# Helical minibinder recognition of mouse preY

The target was the mouse mitochondrial protein preY, and the binder was a helical miniprotein of 83 residues.

Target sequence: CSDQSERAEQPHTFHPALLQFLVCPLSKKPLRYEASTNELVNEELGIAYPIIDGIPNMIPQAARTTRQNEKQEEAEQP

Starting binder: SREARRRRLEALLRMQEGQRRRFRRVARKAINGEEDEGEDAADVAALRRNAGGSRRRMMRLRRAMDRINNRNIRDYRRMLAAQ

Predicted structure:
């Protein structure tokens, strides 16, 4: 049977079609996929939810603030 | 406080469970070819369009979304149990 030949799921695949059905639990607004960081971003709140094993972690405690400016790129070499 | 944090987690869990229920309803309607004039109409149409009308693709999207919702519900329950 051909149904036994493909057991491998796509562990890190994000399906962009799902974005239309995902909302931020804090604002209930749509999320945007950011491929460079592999996160779902709420642009209005500046919050990013990480994707772990191909599954977005939608728990607010796991969200990262995208507006942090704690790093400065200054040349320390004189 | 602990009680305020627990109430917040319970509210988020209920919201996530509601989202899972809503998506399962939308996916069932899209897969079965049902029309809806309520709040589901836009989501049903969008799911069908994104899948190109393919029942197999709609079922794959349903499985992917179920994995997301189920994992997050499980995580909320674990956080509540750890309180």
């Amino acid at each position: 049977c051909s149904d036994q030949s493909e057991r491998a799921e796509q562990p890190h695949t994000f399906h962009p079609a799902l974005l239309q059905f995902l909302v931020c639990p804090l604002s209930k607004k749509p999320l945007r996929y950011e491929a460079s960081t592999n996160e779902l971003v709420n642009e209005e709140l500046g919050i990013a939810y990480p994707i772990i094993d191909g599954i977005p972690n939608m728990i607010p405690q796991a969200a990262r603030t995208t507006r942090q400016n704690e790093k400065q790129e200054e040349a320390e070499q004189p | 406080s602990r009680e305020a944090r627990r109430r917040r987690l319970e509210a988020l869990l209920r919201m996530q469970e509601g989202q899972r229920r809503r998506f399962r309803r939308v996916a069932r309607k899209a897969i079965n070819g049902e029309e809806d004039e309520g709040e589901d109409a836009a989501d049903v149409a969008a799911l069908r369009r994104n899948a190109g009308g393919s029942r197999r693709r709609m079922m794959r999207l349903r499985r992917a979304m179920d994995r997301i919702n189920n994992r997050n519900i499980r995580d909320y329950r674990r956080m509540l149990a750890a309180q």

The site on the target was largely hydrophobic. It included a helix bearing A17, L18, Q20 and F21, the loop residues L22, P25 and K28, and a stretch from I55 to Q61. All structures were computed, not measured, so every binding effect is a prediction. Each step was compared with its parent, the best design up to that point.

## Step 1: L12V and N72F

In the binder, L12 of helix 1 lay against target P25 and P60, while N72 of helix 3 hydrogen-bonded to the target backbone at P56 and M58. With L12V and N72F in place, predicted binding was far weaker, and the parent was kept. The pose changed, V12 had no stable contact, and F72 met target V23, C24, P25 and K28. A phenyl ring cannot replace an amide's hydrogen bonds, though either substitution may have caused the loss.

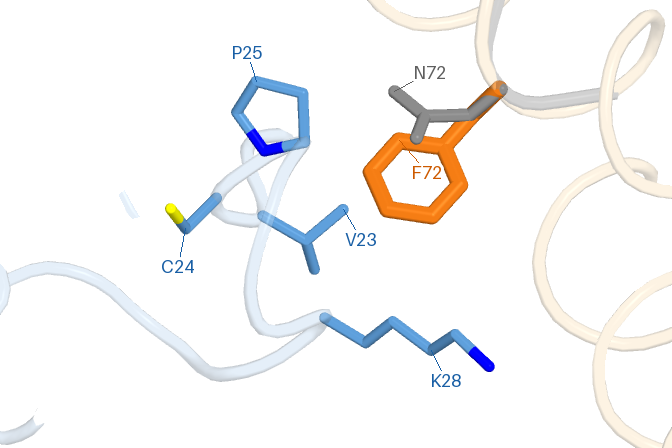
N72F near target V23, C24, P25 and K28, with the old binder laid onto the new pose (old side chain gray, new orange, target blue). These views use one predicted model apiece and draw its polar contacts as dashes; a bond that most other predictions lack is treated as absent in the text.

## Step 2: N72D and Y76V

N72D put a carboxylate in place of the same amide, and Y76V removed a helix 3 ring that rested on target I59 and P60. The variant's modeled grip was no tighter or looser than before, so the parent stayed. In a different pose, D72 grazed target V23 and P25, and V76 grazed target K28. These sparse contacts do not explain the tie.

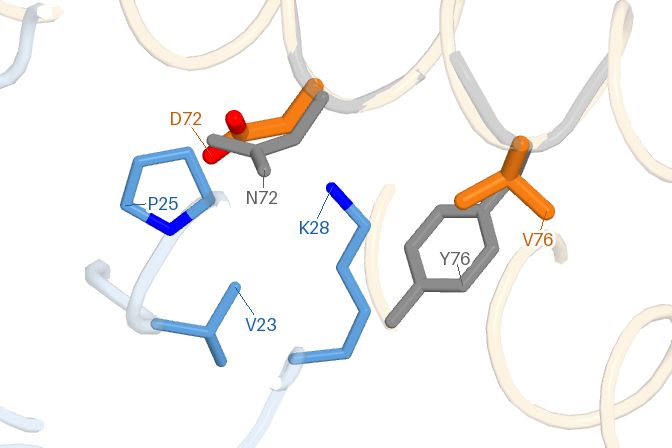
N72D and Y76V near target V23, P25 and K28, with the old binder laid onto the new pose.

## Step 3: M15I and A46S

The binder was altered by M15I, where helix 1 met target P25 and K28, and A46S, where helix 2 brushed target Q20 and F21. Its predicted grip stayed about as it was, and neither was adopted. I15 retained only target K28, while S46 hydrogen-bonded to target Q20, perhaps offsetting the lost packing.

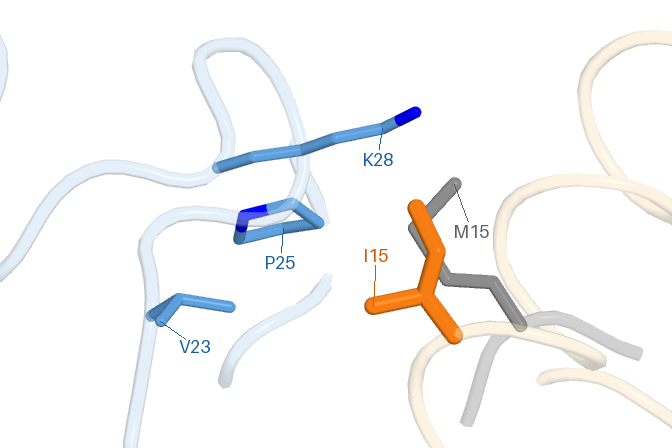
M15I with target V23, P25 and K28.

## Step 4: R5E and F23L

In helix 1, R5 lightly touched target Q61 and F23 leaned on target F21. The R5E/F23L form was predicted to grip far less tightly and was discarded. L23 still reached target F21, but E5 had no steady partner, and binder N72 lost its bond to target P56. The charge reversal, the loss of aromatic packing or both may have been responsible.

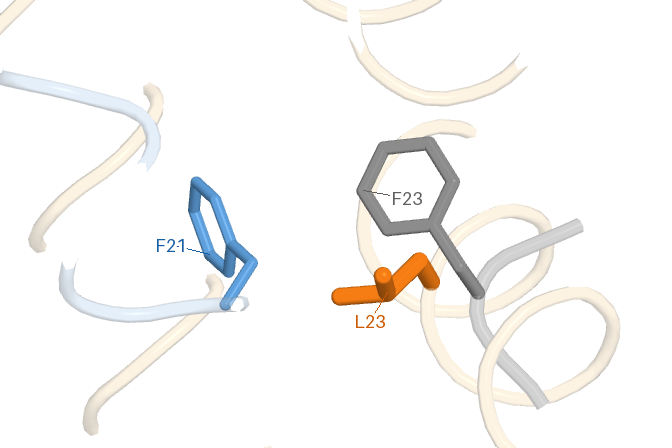
F23L with target F21.

## Step 5: Q16F and N69H

Neither Q16 in helix 1 nor N69 in helix 3 had a stable target contact. Calculations indicated that Q16F with N69H favored complex formation, and the variant became the parent. F16 settled against target P25 and M58, while H69 just reached target L22. Covering nonpolar surface with a ring was the likelier source of the gain, although neither substitution was tested alone.

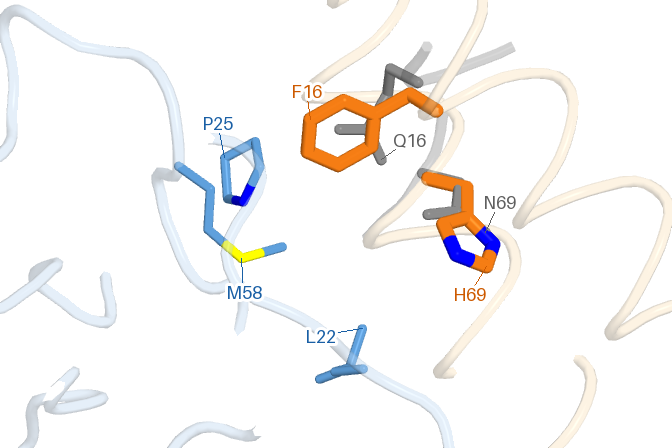
Q16F and N69H with target L22, P25 and M58.

## Step 6: N50A and M65W

N50 in helix 2 touched target A17 and hydrogen-bonded to target Q20; M65 in helix 3 sat among target L18, F21 and L22. With N50A and M65W in place, predicted binding was about the same, and the parent stood. A50 lost the bond, and W65 kept target F21 and L22 but not L18. New packing elsewhere, including binder A46 on target F21, may have compensated.

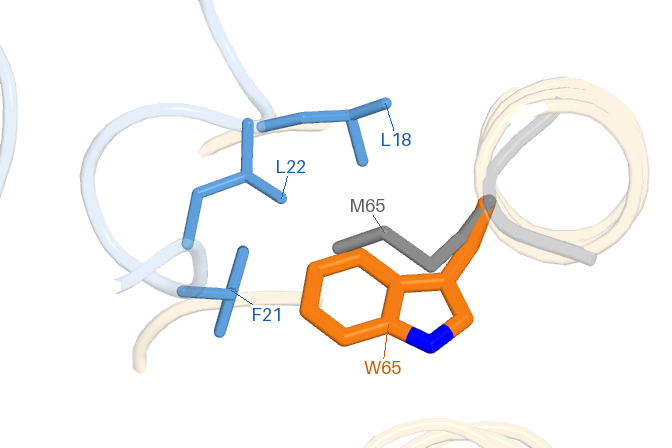
M65W with target L18, F21 and L22.

## Step 7: F16Q and Y76V

F16Q removed the ring on target P25 and M58. Y76V removed a tyrosine that covered target I59 and P60 and now also bonded to the M58 backbone. The variant's computed grip was looser, and it was dropped. The pose shifted, leaving both new residues with only glancing contacts. Losing both rings probably left too little to hold this region in place.

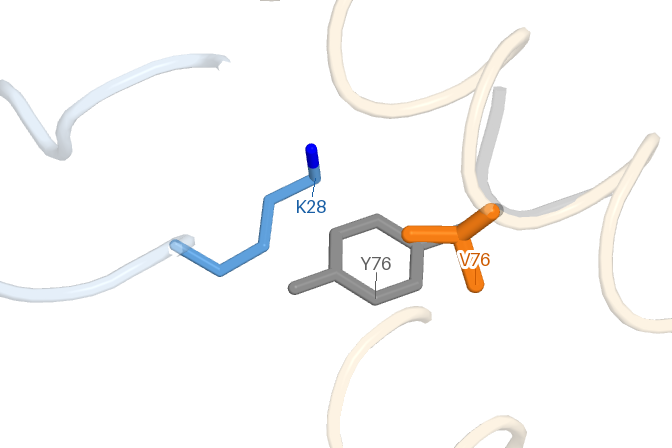
Y76V near target K28, with the old binder laid onto the new pose.

## Step 8: L12N and N72Y

The binder was altered by L12N, at a contact with target P25, and N72Y, at the backbone-binding amide. Its predicted grip was thereby loosened, and the parent remained. N12 hydrogen-bonded to target K28, while Y72 bonded to the backbone of target P56 but no longer to that of M58. Binder F16 also left target M58, suggesting that the new polar contact did not repay the disturbed packing.

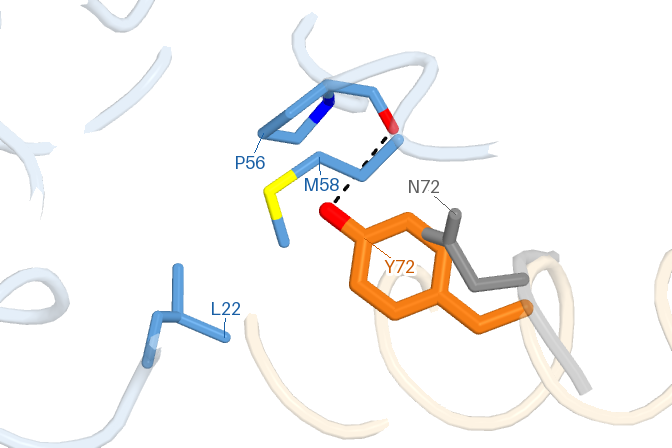
N72Y near target L22, P56 and M58, with the old binder laid onto the new pose.

## Step 9: M15Y and F23W

Binder M15 lay on target P25 and K28, and binder F23 on target F21. The M15Y/F23W form gripped less tightly in the model and was set aside. Both larger side chains kept their partners, but binder N50 lost target A17 and Q20. The added bulk may have disturbed the fit along the target helix.

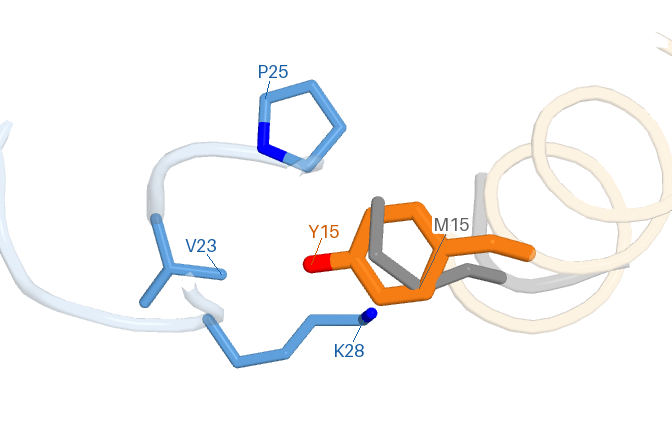
M15Y with target V23, P25 and K28.

## Step 10: N50M and R67W

Binder N50 engaged target A17 and Q20, and R67 in helix 3 touched target I55. Calculations indicated that N50M with R67W was neutral toward complex formation, so neither was retained. M50 spread over target A17, Q20 and F21, while W67 kept target I55 and bonded to Q10. Packing lost by binder L61 and I68 may have canceled these gains.

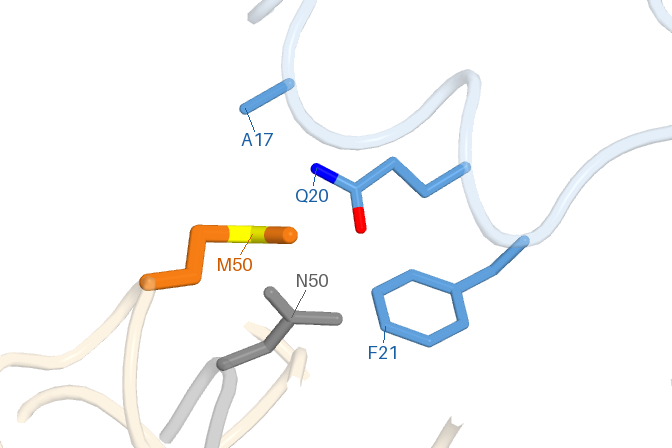
N50M with target A17, Q20 and F21.

## Step 11: L47I and I68V

L47 in helix 2 contacted target F21, and I68 in helix 3 spanned target F14, L22, I55 and P56. With L47I and I68V in place, predicted binding was weaker, and the parent was kept. I47 still met target F21, but V68 reached only target P56. Valine was plausibly too short to bridge the site, although the altered branching at binder position 47 could also have mattered.

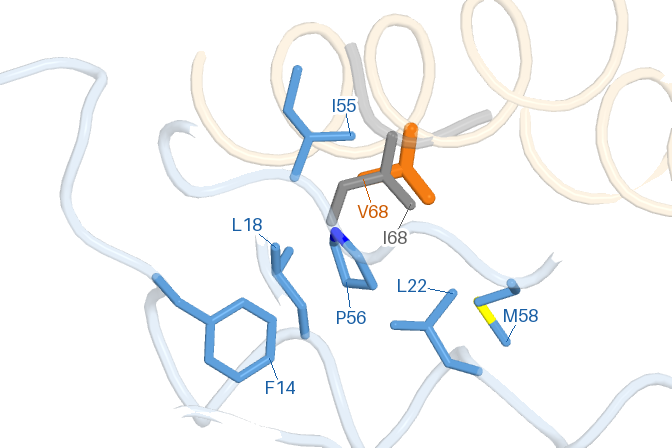
I68V with target F14, L18, L22, I55, P56 and M58.

## Step 12: L47I and R67V

L47I, facing target F21, was next paired with R67V, facing target I55. This variant's modeled grip was looser than the parent's, and it was not pursued. Both contacts survived, but binder N50 lost target A17 and Q20, as in step 11. That recurrence hinted that a β-branched residue fitted poorly at position 47.

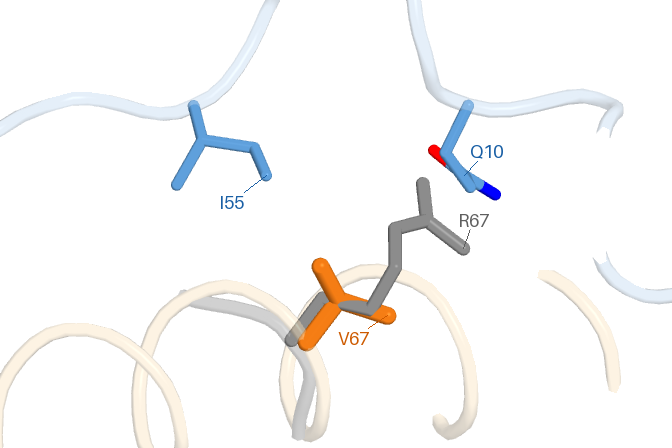
R67V near target Q10 and I55, with the old binder laid onto the new pose.

## Step 13: N50V and L61T

The binder was altered by N50V, beside target A17 and Q20, and L61T, where helix 3 rested on target H15 and L18. Its predicted grip was thereby tightened, and both substitutions were carried forward. V50 lay against target A17 and F21, binder A46 joined it on F21, and T61 only skimmed target L18 and F21. Fuller enclosure of that ring may have helped, as may the smaller side chain at position 61.

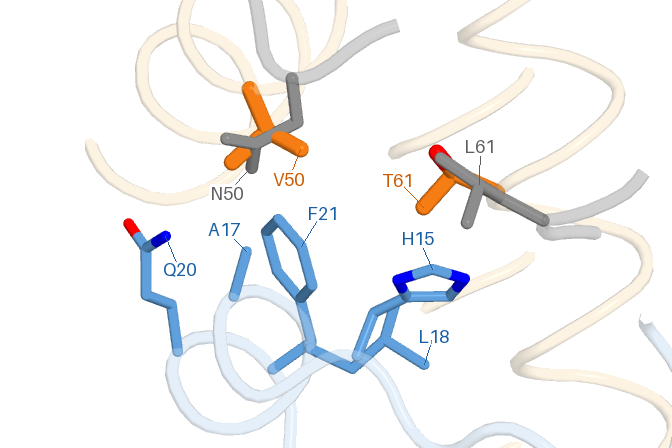
N50V and L61T with target H15, A17, L18, Q20 and F21.

## Step 14: D43L and R60K

D43 in helix 2 now only brushed target Q20 and F21, and R60 in helix 3 scarcely reached target E6. The D43L/R60K form was predicted to grip about as tightly, leaving the parent unchanged. L43 remained marginal, while K60 formed salt bridges with target E6 and E9. Such pairs may have gained little over their interactions with water.

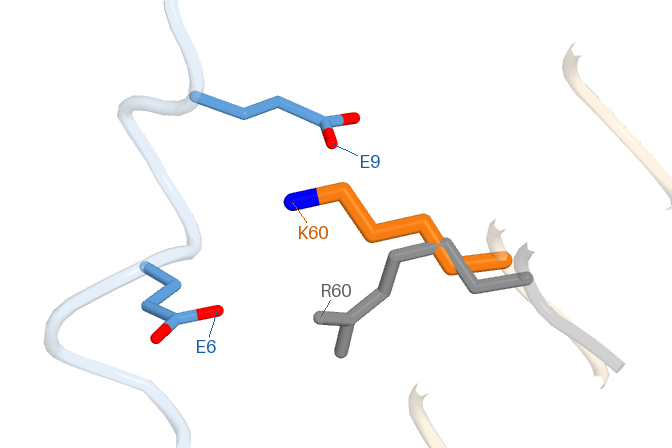
R60K with target E6 and E9.

## Step 15: A46S and H69W

Binder A46 sat against target F21, and binder H69 grazed target L22. Calculations indicated that A46S with H69W probably disfavored complex formation, and the pair was dropped. S46 kept its contact and W69 pressed on target L22, but binder V50 lost target F21 and binder M15 lost target K28. Those losses may have outweighed the indole's packing.

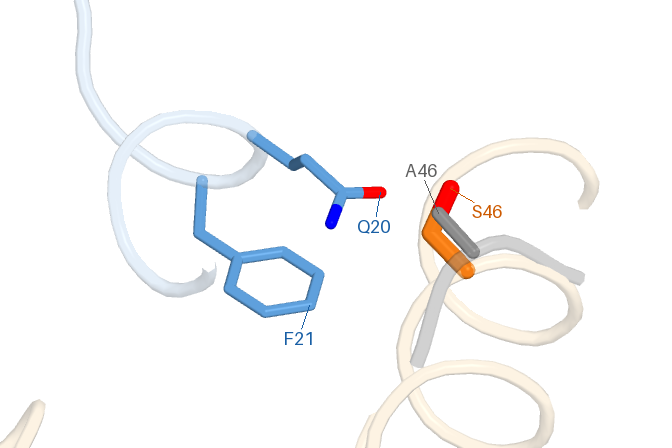
A46S with target Q20 and F21.

## Step 16: M65L and N72I

Binder M65 lay among target L18, F21 and L22, and binder N72 bonded to the target backbone. With M65L and N72I in place, predicted binding was far weaker, and the parent stayed. L65 kept the same partners, whereas I72 touched target M58 without hydrogen bonding. Leaving those backbone groups without a polar partner was the likelier cause.

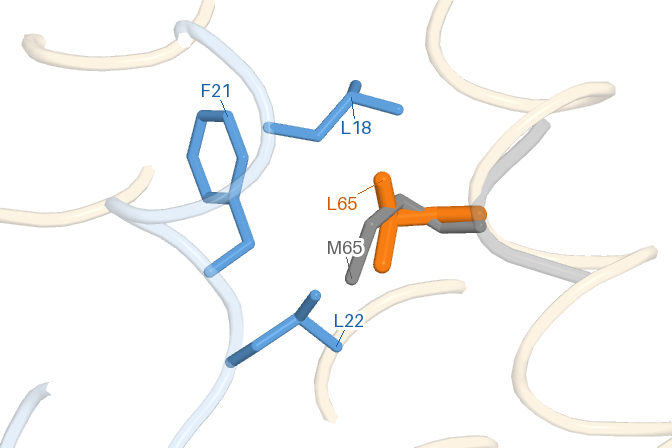
M65L with target L18, F21 and L22.

## Step 17: L47F and V50N

L47F enlarged a side chain on target F21, and V50N restored an amide where valine had touched target A17 and F21. The variant's computed grip was looser, and it was rejected. F47 still met target F21, but N50 made only faint contact and binder A46 lost that ring. Crowding by phenylalanine was one possible reason.

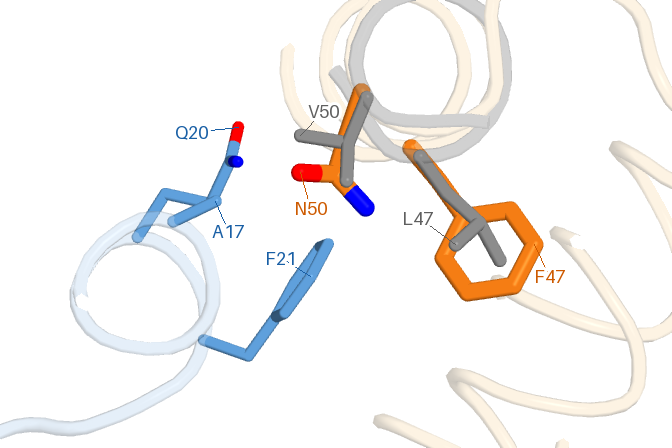
V50N and L47F with target A17, Q20 and F21.

## Step 18: V50N and Y76V

The binder was altered by V50N, again at target A17 and F21, and Y76V, at the tyrosine engaging target M58, I59 and P60. Its predicted grip was slightly tightened, and the variant became the parent. N50 grazed target A17 and Q20, and V76 kept only target I59. Binder R5 gained a hydrogen bond to target Q61 and binder L12 reached target I59, although binder F16 left target P25. The smaller valine may have let helix 1 resettle.

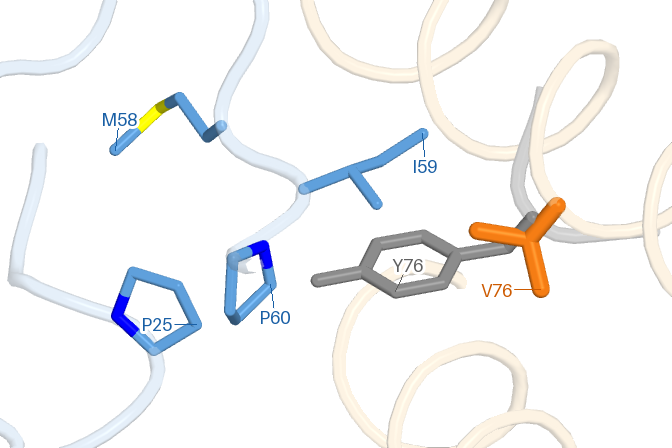
Y76V with target P25, M58, I59 and P60.

## The resulting design

The step 18 variant was the best overall, with predicted binding far better than at the start and a confidently modeled interface. It carried Q16F, L61T, N69H and Y76V, position 50 having returned to asparagine.

Final binder: SREARRRRLEALLRMFEGQRRRFRRVARKAINGEEDEGEDAADVAALRRNAGGSRRRMMRTRRAMDRIHNRNIRDVRRMLAAQ

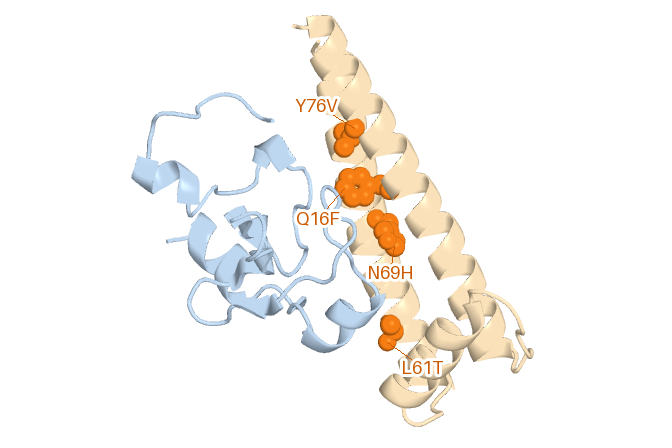
The final complex, with the target pale blue, the binder pale orange and side chains that differ from the start as orange spheres.

## What the target asked of a binder

The predictions favored broad hydrophobic packing around a polar anchor, although paired substitutions make each positional preference an inference. The anchor was binder N72, bonded to the backbone of target P56 and M58. Variants with phenylalanine, isoleucine or tyrosine there all fared worse, and the aspartate variant tied only in another pose.

Around target F21, the models favored binder F23, a small A46, L47 and a nonpolar residue such as M65. Binder I68 had the reach to link target L22 and P56. Across target P25, K28 and M58 to P60, they favored the nonpolar binder residues L12, M15 and F16. Valine sufficed at position 76 in a design carrying F16 and T61, while position 50 accepted varied chemistry.

The predictions argued against replacing the anchor with a hydrophobic residue, shortening L12 or I68, and resizing or rebranching F23 or L47. Added salt bridges to the target's acidic N-terminal segment brought no evident benefit.